# Kazal-type domain from Nannocystis: the strand leucine and its neighbours

The most distinctive residue of this site is a leucine in a strand of the target, a greasy side chain that several binder residues share. The target is a Kazal-type serine protease inhibitor domain-containing protein from Nannocystis sp.; Kazal domains are best known as small, disulfide-rich protease inhibitors. The binder is a 66-residue helical minibinder. Structures and binding outcomes alike are computed here; nothing is measured.

Target sequence: MLSFAVAGCDAPPDPGPAAAQDREGEPVPGGPCLSSKECVVEEYCLTPEGECGREGLCTPVPAECDRTRAPVCSCDGGNFNNSCNAAQAKQSVDFAGNCPPPSCTSNAQCGATEYCATATGACGSTGACQARPVSCSGLWKPVCGCNGKTYANACKAAQVGVPVKFTGTC

Starting design: QPMSAAEKEEFLKLWSELRKSGLIDESVSEFHAYYKQVRAENAGKGLSTAELVRLARERAKRARAQ

In silico complex, binder last:
């Protein structure tokens, strides 16, 4: 029996100032995490699909991705062509498919080139942010906008950020 | 012998499924520790991630037994 294996027992160095501020122990490559800030700079916190903000493992950011078209919505609400592209942006996948448009109750909650679109006849209801058309035909198929104004067609109403109340002139 | 991104992804998927099914209670941190133990013990045997997860589950089960 060895009397005791000599483990190279230098006293462990004190953690650096950053480690003392957070917790004992520096981030370990590949270790468990709750956020990417717990990982080394070349890694991100990979969580299971649909479990954003939960427990994960620090995982290397991929250098390259193939061109596979398998759209995903990332945990921060980003649209990516595939999960590898989301990982390049340090994002775990929330679900397969594109992210739904943001919900809204007014145009102020949407981007400058968007408007809060509600279903026809649902003026004042919760809508979704939709892009405003950049061009519209001259077709005369009037609609009554939720603002009480008649537009030549639905595209013209959307162009100025007005959802449709009903088909026809006001 | 670090786990590849693909192995981590599969491990996390399986861990999540087992937690949702009620078959394990362990956090990622706890279960990952068991997984690394069985992975090291079975190095070179060509076991799949699913097989190593099964072994990790059995190890966790034994650790919970009084």
């Amino acid at each position: 029996m060895l009397s005791f294996a000599v483990a190279g027992c230098d006293a462990p160095p004190d953690p650096g100032p950053a480690a003392a501020q957070d917790r004992e122990g520096e981030p370990v490559p590949g270790g468990p995490c709750l956020s990417s800030k717990e990982c080394v700079v070349e890694e991100y916190c990979l969580t299971p699909e649909g479990e954003c903000g939960r427990e994960g493992l620090c995982t290397p950011v991929p250098a390259e991705c193939d061109r596979t078209r398998a759209p995903v919505c990332s945990c921060d609400g980003g649209n990516f062509n595939n999960s590898c592209n989301a990982a390049q942006a340090k994002q775990s996948v929330d679900f397969a498919g594109n992210c739904p448009p943001p919900s809204c109750t007014s145009n102020a909650q949407c981007g400058a080139t968007e408007y809060c679109a509600t279903a026809t006849g649902a003026c004042g209801s919760t809508g979704a942010c939709q892009a405003r058309p950049v061009s519209c035909s001259g077709l005369w198929k009037p609609v009554c906008g939720c603002n009480g104004k008649t537009y030549a067609n639905a595209c013209k109403a959307a162009q100025v950020g007005v959802p449709v109340k009903f088909t026809g002139t006001c | 012998q670090p786990m590849s991104a693909a192995e981590k992804e599969e491990f996390l998927k399986l861990w999540s499924e087992l937690r949702k099914s009620g078959l394990i209670d362990e956090s990622v941190s706890e279960f990952h520790a068991y997984y690394k133990q069985v992975r090291a013990e079975n190095a070179g045997k060509g076991l799949s991630t699913a097989e190593l997860v099964r072994l990790a589950r059995e190890r966790a089960k034994r650790a919970r037994a009084q």

The leucine is target L57. In the starting model, binder K8, F11 and L12 on helix 1 and V28 and H32 on helix 2 all contact it. Around it, binder W15 and S16 lie against target P48, and K20 forms a salt bridge with target E51. Each mutant below is compared with the parent sequence, the best design so far, which is replaced only by a mutant predicted to bind better.

## Helix 1 over the strand leucine

The first mutant, carrying A5S and F11Y, is predicted to show weaker binding than the parent sequence. Both positions are on helix 1. S5 makes only slight contact with target T59 and P60, much as A5 did with T59. Y11 keeps the contact with target L57, but binder W15 loses its contact with target E55. The added hydroxyl of Y11 perhaps suits a greasy neighbour less well, though the pair cannot be separated. The parent stays.

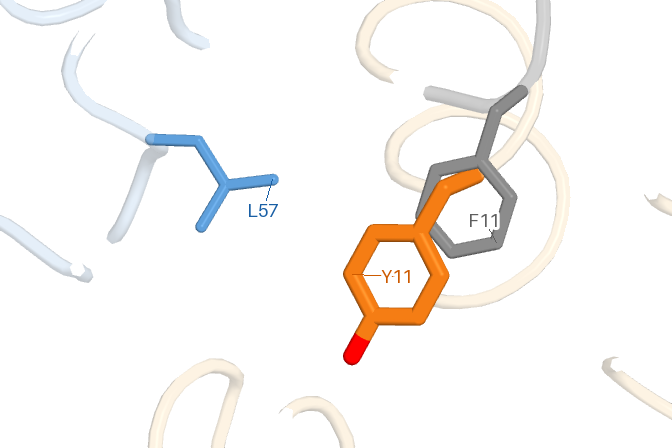
Close-up of F11Y, with target L57 drawn; the old side chain is gray, the new one orange and the target blue. The close-ups each come from a single predicted structure, whose polar contacts are dashed; the description keeps to bonds found in a majority of the models.

Relative to the parent sequence, E9F with F11V makes the predicted interaction with the target far weaker. In the parent, E9 only grazes target L46, while F11 rests on target L57. Neither new side chain can be placed reliably in the model. V11 is smaller than phenylalanine and probably fills less space beside L57, but F9 may share the blame. The parent is kept.

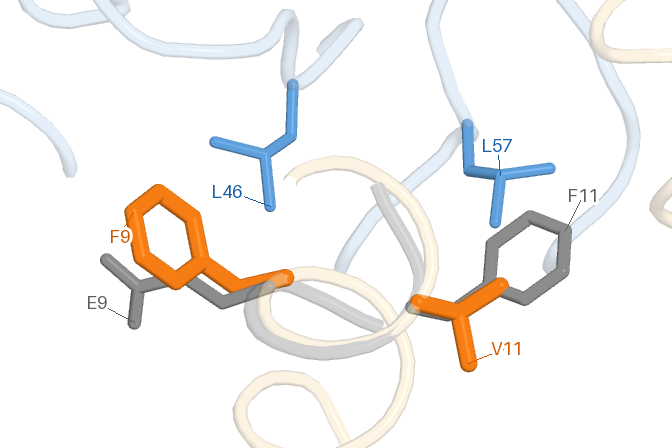
Close-up of E9F and F11V, laid onto the earlier design's pose, with target L46 and L57.

For the K8Y and S16T mutant, the predicted affinity falls sharply. K8 touches target L57 and T59 and hydrogen-bonds to the backbone of target C58; S16 touches target P48 and hydrogen-bonds to E51. The model settles on no dependable position for Y8 or T16, so the contacts do not explain the loss. The parent is unchanged.

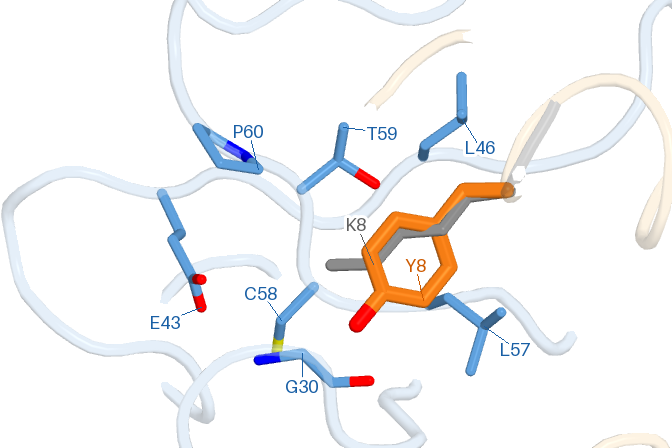
Close-up of K8Y, laid onto the earlier design's pose, with target L57, C58 and T59 among the residues drawn.

The E9Y and L12I mutant, set against the parent sequence, is predicted to be a weaker binder of the target. L12 sits centrally, touching target L46, P48, G56 and L57, whereas E9 lies at the edge near L46. Both replacements are poorly defined in the model, so which of them matters remains open. The parent carries on.

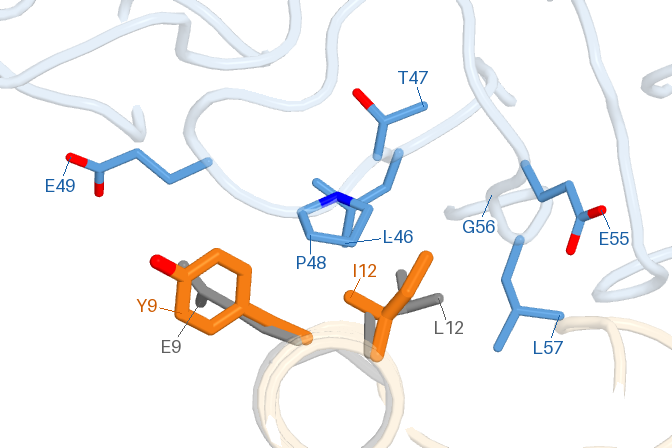
Close-up of L12I and E9Y, laid onto the earlier design's pose, with target L46, P48, G56 and L57 among the residues drawn.

## The start of helix 1, near target T59 and A87

The sequence containing A5Y and Q66R is predicted to bind the target much more tightly. A5 makes only slight contact with target T59; Y5 reaches L46, T59, P62 and A87. Position 66, at the binder's loose C-terminal end, has no steady contact before or after. The larger aromatic ring probably supplies nonpolar contact that alanine cannot. The binder also shifts: K8 gains a hydrogen bond to the backbone of target G30 but loses L57, and L12 loses G56. This mutant becomes the parent sequence.

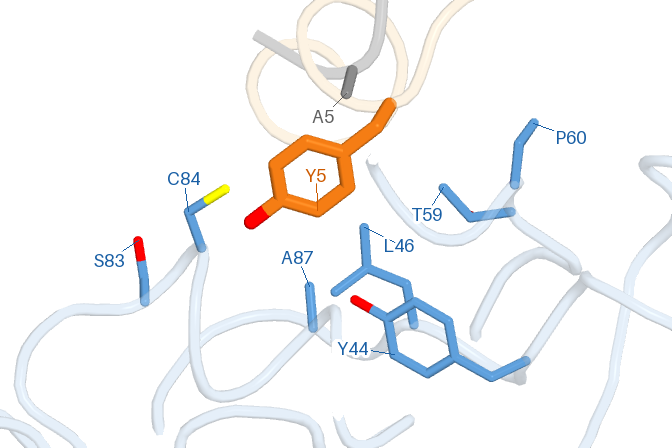
Close-up of A5Y, with target L46, T59 and A87 among the residues drawn.

With Y5A and K8V in place, the binder is now predicted to bind the target less readily. A5 falls back to slight contact with target T59 and P60. V8 gives up K8's hydrogen bonds to the backbone of target G30 and C58, yet touches both L57 and T59. Loss of the tyrosine's contact area is a plausible reason, although the two substitutions come together. The parent, with Y5 and K8, is retained.

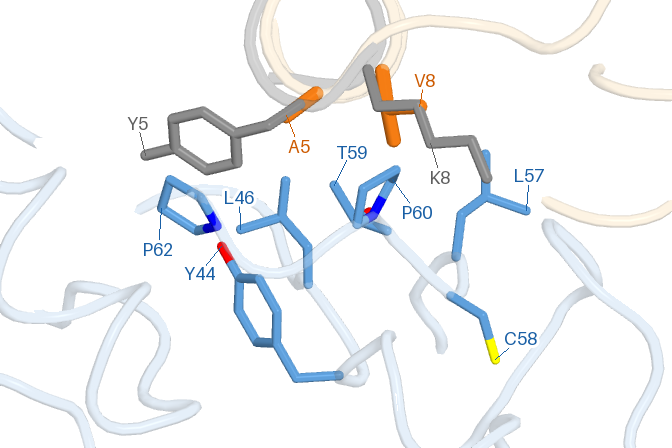
Close-up of Y5A and K8V, with target L46, L57 and T59 among the residues drawn.

The mutant with L12Y and Q37H is predicted to show far weaker binding than the parent sequence. Y12 actually gains contacts, touching target L46, T47, P48 and L57 and hydrogen-bonding to the backbone of L46 and L57. Position 37, on helix 2, has no steady contact either way. The pose moves, however: S16 loses both target P48 and its hydrogen bond to E51, and K8 loses its bond to G30. The bulkier Y12 may crowd its neighbours. The parent remains.

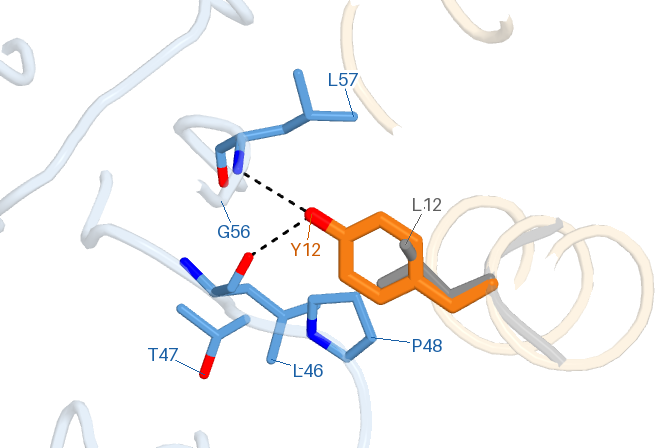
Close-up of L12Y, with the old binder laid onto the new pose and target L46, T47, P48, G56 and L57 drawn.

## Both helices around target L57

Relative to the parent sequence, K8I with V28L makes the predicted interaction with the target stronger. I8 swaps lysine's hydrogen bonds to the backbone of target G30 and C58 for contact with L57, and keeps T59. On helix 2, L28 touches target E55 and G56, where V28 touched E55 and L57 and made a backbone hydrogen bond to E55. An uncharged, greasy side chain probably suits L57 better than lysine, but the model does not divide the gain between the two positions. This mutant becomes the parent sequence.

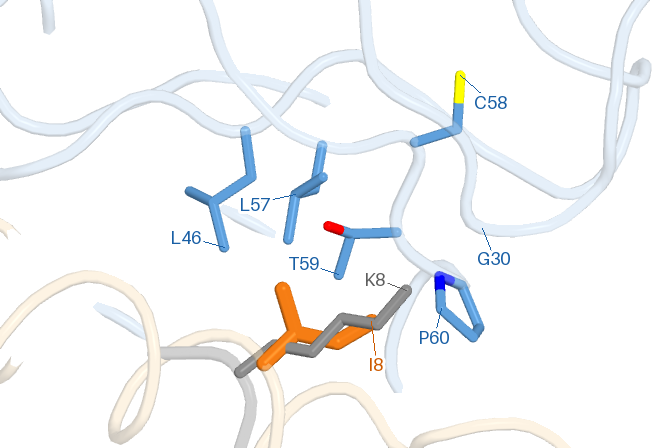
Close-up of K8I, with target G30, L57, C58 and T59 among the residues drawn.

For the E30K and A33S mutant, the predicted affinity is flat. Both positions are on helix 2. E30 barely meets target P17, and A33 rests on target G16; K30 and S33 hold no steady contact. These contacts therefore seem to count for little. The parent stays.

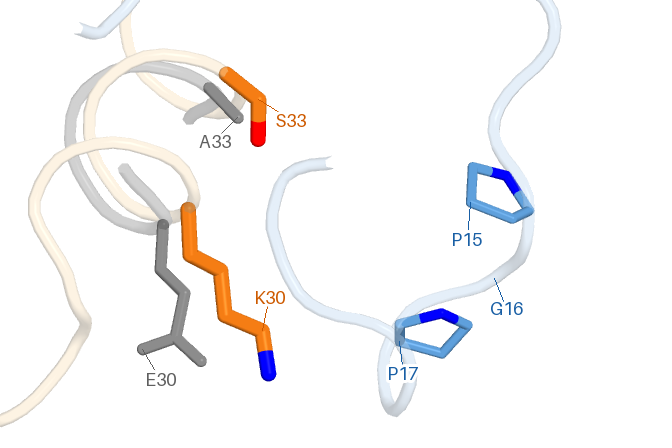
Close-up of A33S and E30K, with target P15, G16 and P17.

The I8R and R66A mutant, set against the parent sequence, is predicted to be a far weaker binder of the target. R8 hydrogen-bonds to the backbone of target G30 and C58 and touches G30 and T59, but loses L57. Position 66 touches nothing steadily in either form. The likely reason is that a charged side chain replaces a greasy one beside L57, and the new hydrogen bonds do not make up for it. The parent is kept.

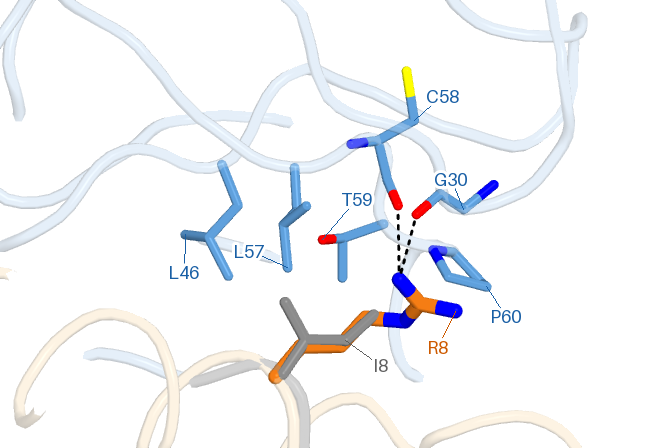
Close-up of I8R, with target G30, L57, C58 and T59 among the residues drawn.

The sequence containing Y5F and E9Q is predicted to bind the target with unchanged tightness. In the current parent, Y5 touches target L46, T59, P62, C84 and A87 and hydrogen-bonds to the backbone of S83. F5 keeps every one of those side-chain contacts and loses only the hydrogen bond. Q9 preserves E9's hydrogen bond to target S83. The aromatic ring seems to matter more than its hydroxyl. The parent is unchanged.

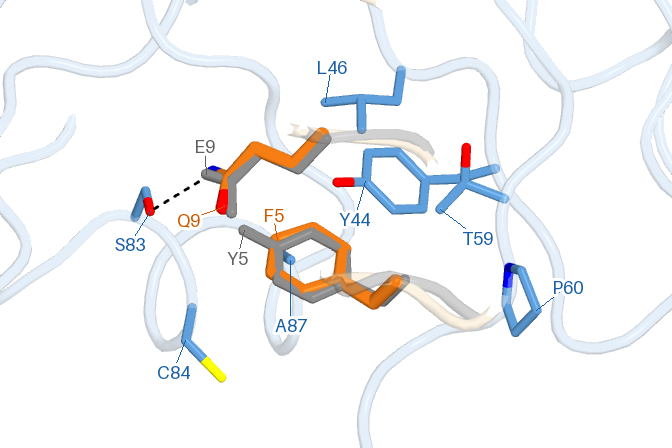
Close-up of Y5F and E9Q, with target L46, T59, S83, C84 and A87 among the residues drawn.

## Helix 2 and the centre of helix 1

With L28Y and Q37K in place, the binder is now predicted to bind the target much less readily. L28 lies against target E55 and G56, and Q37 only brushes P15. Neither replacement has a reliable position in the model. Y28 may be too bulky for the space that leucine occupies, but K37 cannot be excluded as a contributor. The parent carries on.

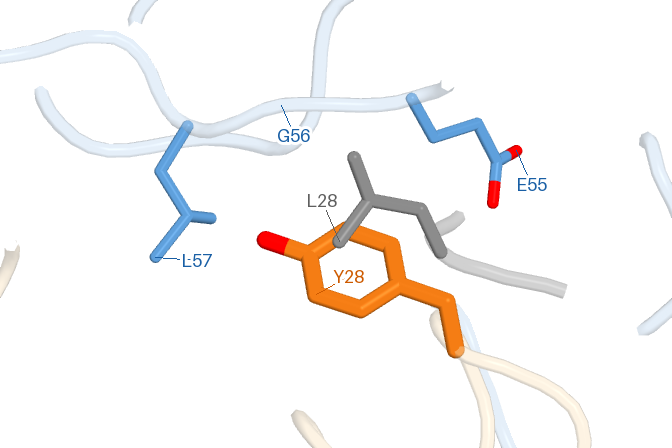
Close-up of L28Y, with target E55, G56 and L57.

The L12V and R62V mutant is predicted to show binding on par with the parent sequence. V12 keeps target P48 but loses L46 and L57, as might be expected of a shorter side chain. Position 62, on helix 3, makes no steady contact. Elsewhere Y5 loses L46 and S16 loses its hydrogen bond to E51, while L28 gains P48 and S29 gains a backbone hydrogen bond to E55. These gains may offset the losses. The parent stays.

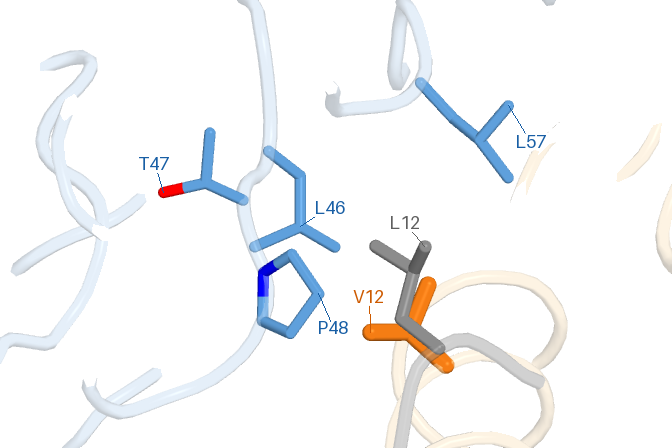
Close-up of L12V, with target L46, T47, P48 and L57.

Relative to the parent sequence, Y5E with E9L makes the predicted interaction with the target far weaker. E5 retains only target T59 from the tyrosine's broad set of contacts. L9 touches L46 but gives up the hydrogen bond to S83. A charged side chain is probably a poor replacement for an aromatic ring in this largely nonpolar spot, though E9L may add to the loss. The parent remains.

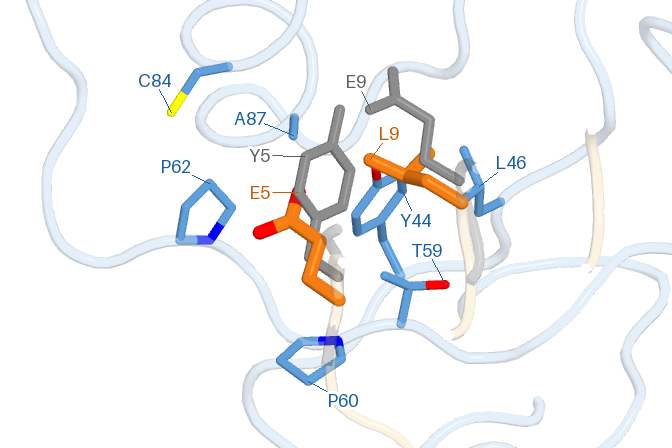
Close-up of Y5E and E9L, with target L46, T59, C84 and A87 among the residues drawn.

For the L12A and L28P mutant, the predicted affinity drops sharply. L12 touches target L46, P48 and L57, and L28 touches E55 and G56; neither A12 nor P28 is placed with any certainty. Proline commonly disrupts a helix, which may contribute, but the two changes are not separated. The parent is retained.

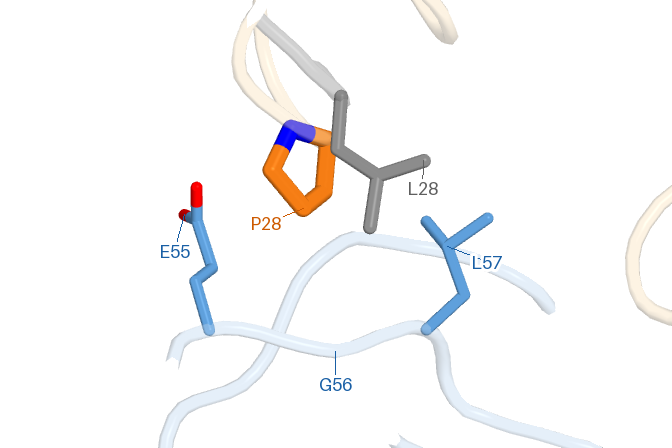
Close-up of L28P, with target E55, G56 and L57.

## Helix surfaces and the chain end

The K36I and R62N mutant, set against the parent sequence, is predicted to be an equivalent binder of the target. Position 36 on helix 2 and position 62 on helix 3 have no steady target contact before or after, which fits the result. The parent is kept.

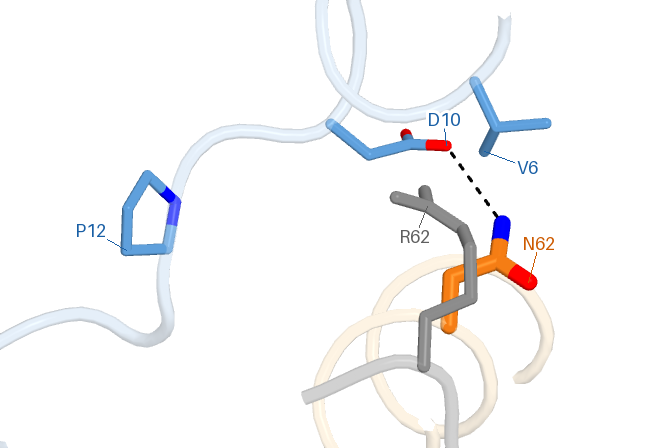
Close-up of R62N, with target V6, D10 and P12.

The sequence containing L12W and R66G is predicted to bind the target far more loosely. W12 replaces a leucine that touches target L46, P48 and L57, and it has no trustworthy placement; nor does G66, at a position without steady contact in the parent. Tryptophan is probably too large here. The parent is unchanged.

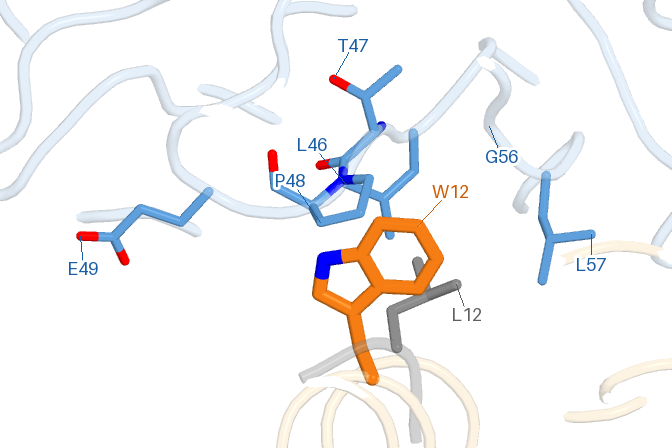
Close-up of L12W, with target L46, P48, G56 and L57 among the residues drawn.

With E30I and R66H in place, the binder is predicted to bind the target as before. I30 brushes target P17 just as E30 did, and H66 makes only slight contact with target D10. Such marginal contacts appear to change little. The parent carries on.

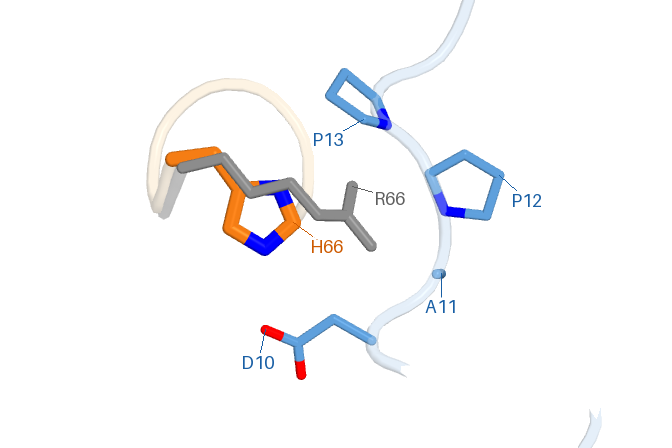
Close-up of R66H, with target D10, A11, P12 and P13.

The mutant with A33V and Y34E is predicted to show binding on par with the parent sequence. A33 gives up target G16 and Y34 its faint contact with D14; neither V33 nor E34 replaces them with anything steady. This edge of helix 2 seems to contribute little. The parent stays.

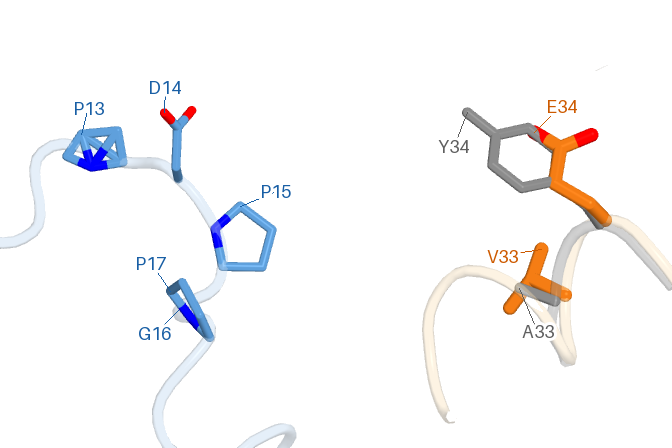
Close-up of A33V and Y34E, with target D14, G16 and P17 among the residues drawn.

The overall best is therefore the K8I and V28L mutant, which also carries A5Y and Q66R. It is predicted to bind far more strongly than the starting design, through a confidently modelled interface.

Final design: QPMSYAEIEEFLKLWSELRKSGLIDESLSEFHAYYKQVRAENAGKGLSTAELVRLARERAKRARAR

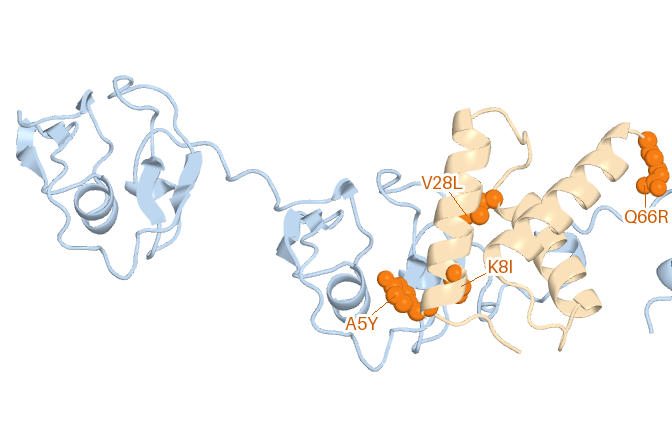
The whole final complex, with the target pale blue, the binder pale orange and the side chains that differ from the start shown as orange spheres.

## What this target wants from a binder

The predictions favor a greasy helix 1 face over target L57, flanked by a few polar contacts. Position 5 wants an aromatic ring near target L46, T59, P62 and A87: tyrosine and phenylalanine fare alike, while the mutants with alanine, serine or glutamate there are all predicted to bind less well than their parents, each alongside a second substitution. Position 8 favors isoleucine against L57 and T59. Arginine is best avoided there, and tyrosine and valine also appear only in mutants with a predicted loss, though with other changes.

Position 11 favors phenylalanine, since both mutants that replace it are predicted to be weaker binders, again with partners. Position 12 suits leucine, and valine is tolerated; tyrosine and tryptophan look too large, while the evidence against alanine and isoleucine is clouded by their partners. On helix 2, leucine at position 28 belongs to the best design, and the predictions lean against tyrosine and proline there.

The binder's K20 salt bridge and S16 hydrogen bond, both to target E51, persist in the final model and are sensible to keep, although neither is tested alone. W15 against target P48, S29 against P32 and H32 against L57 are never varied. Positions 30, 33, 34, 36 and 62 tolerate the changes tried, so they offer freedom for other design needs rather than an evident route to stronger predicted binding.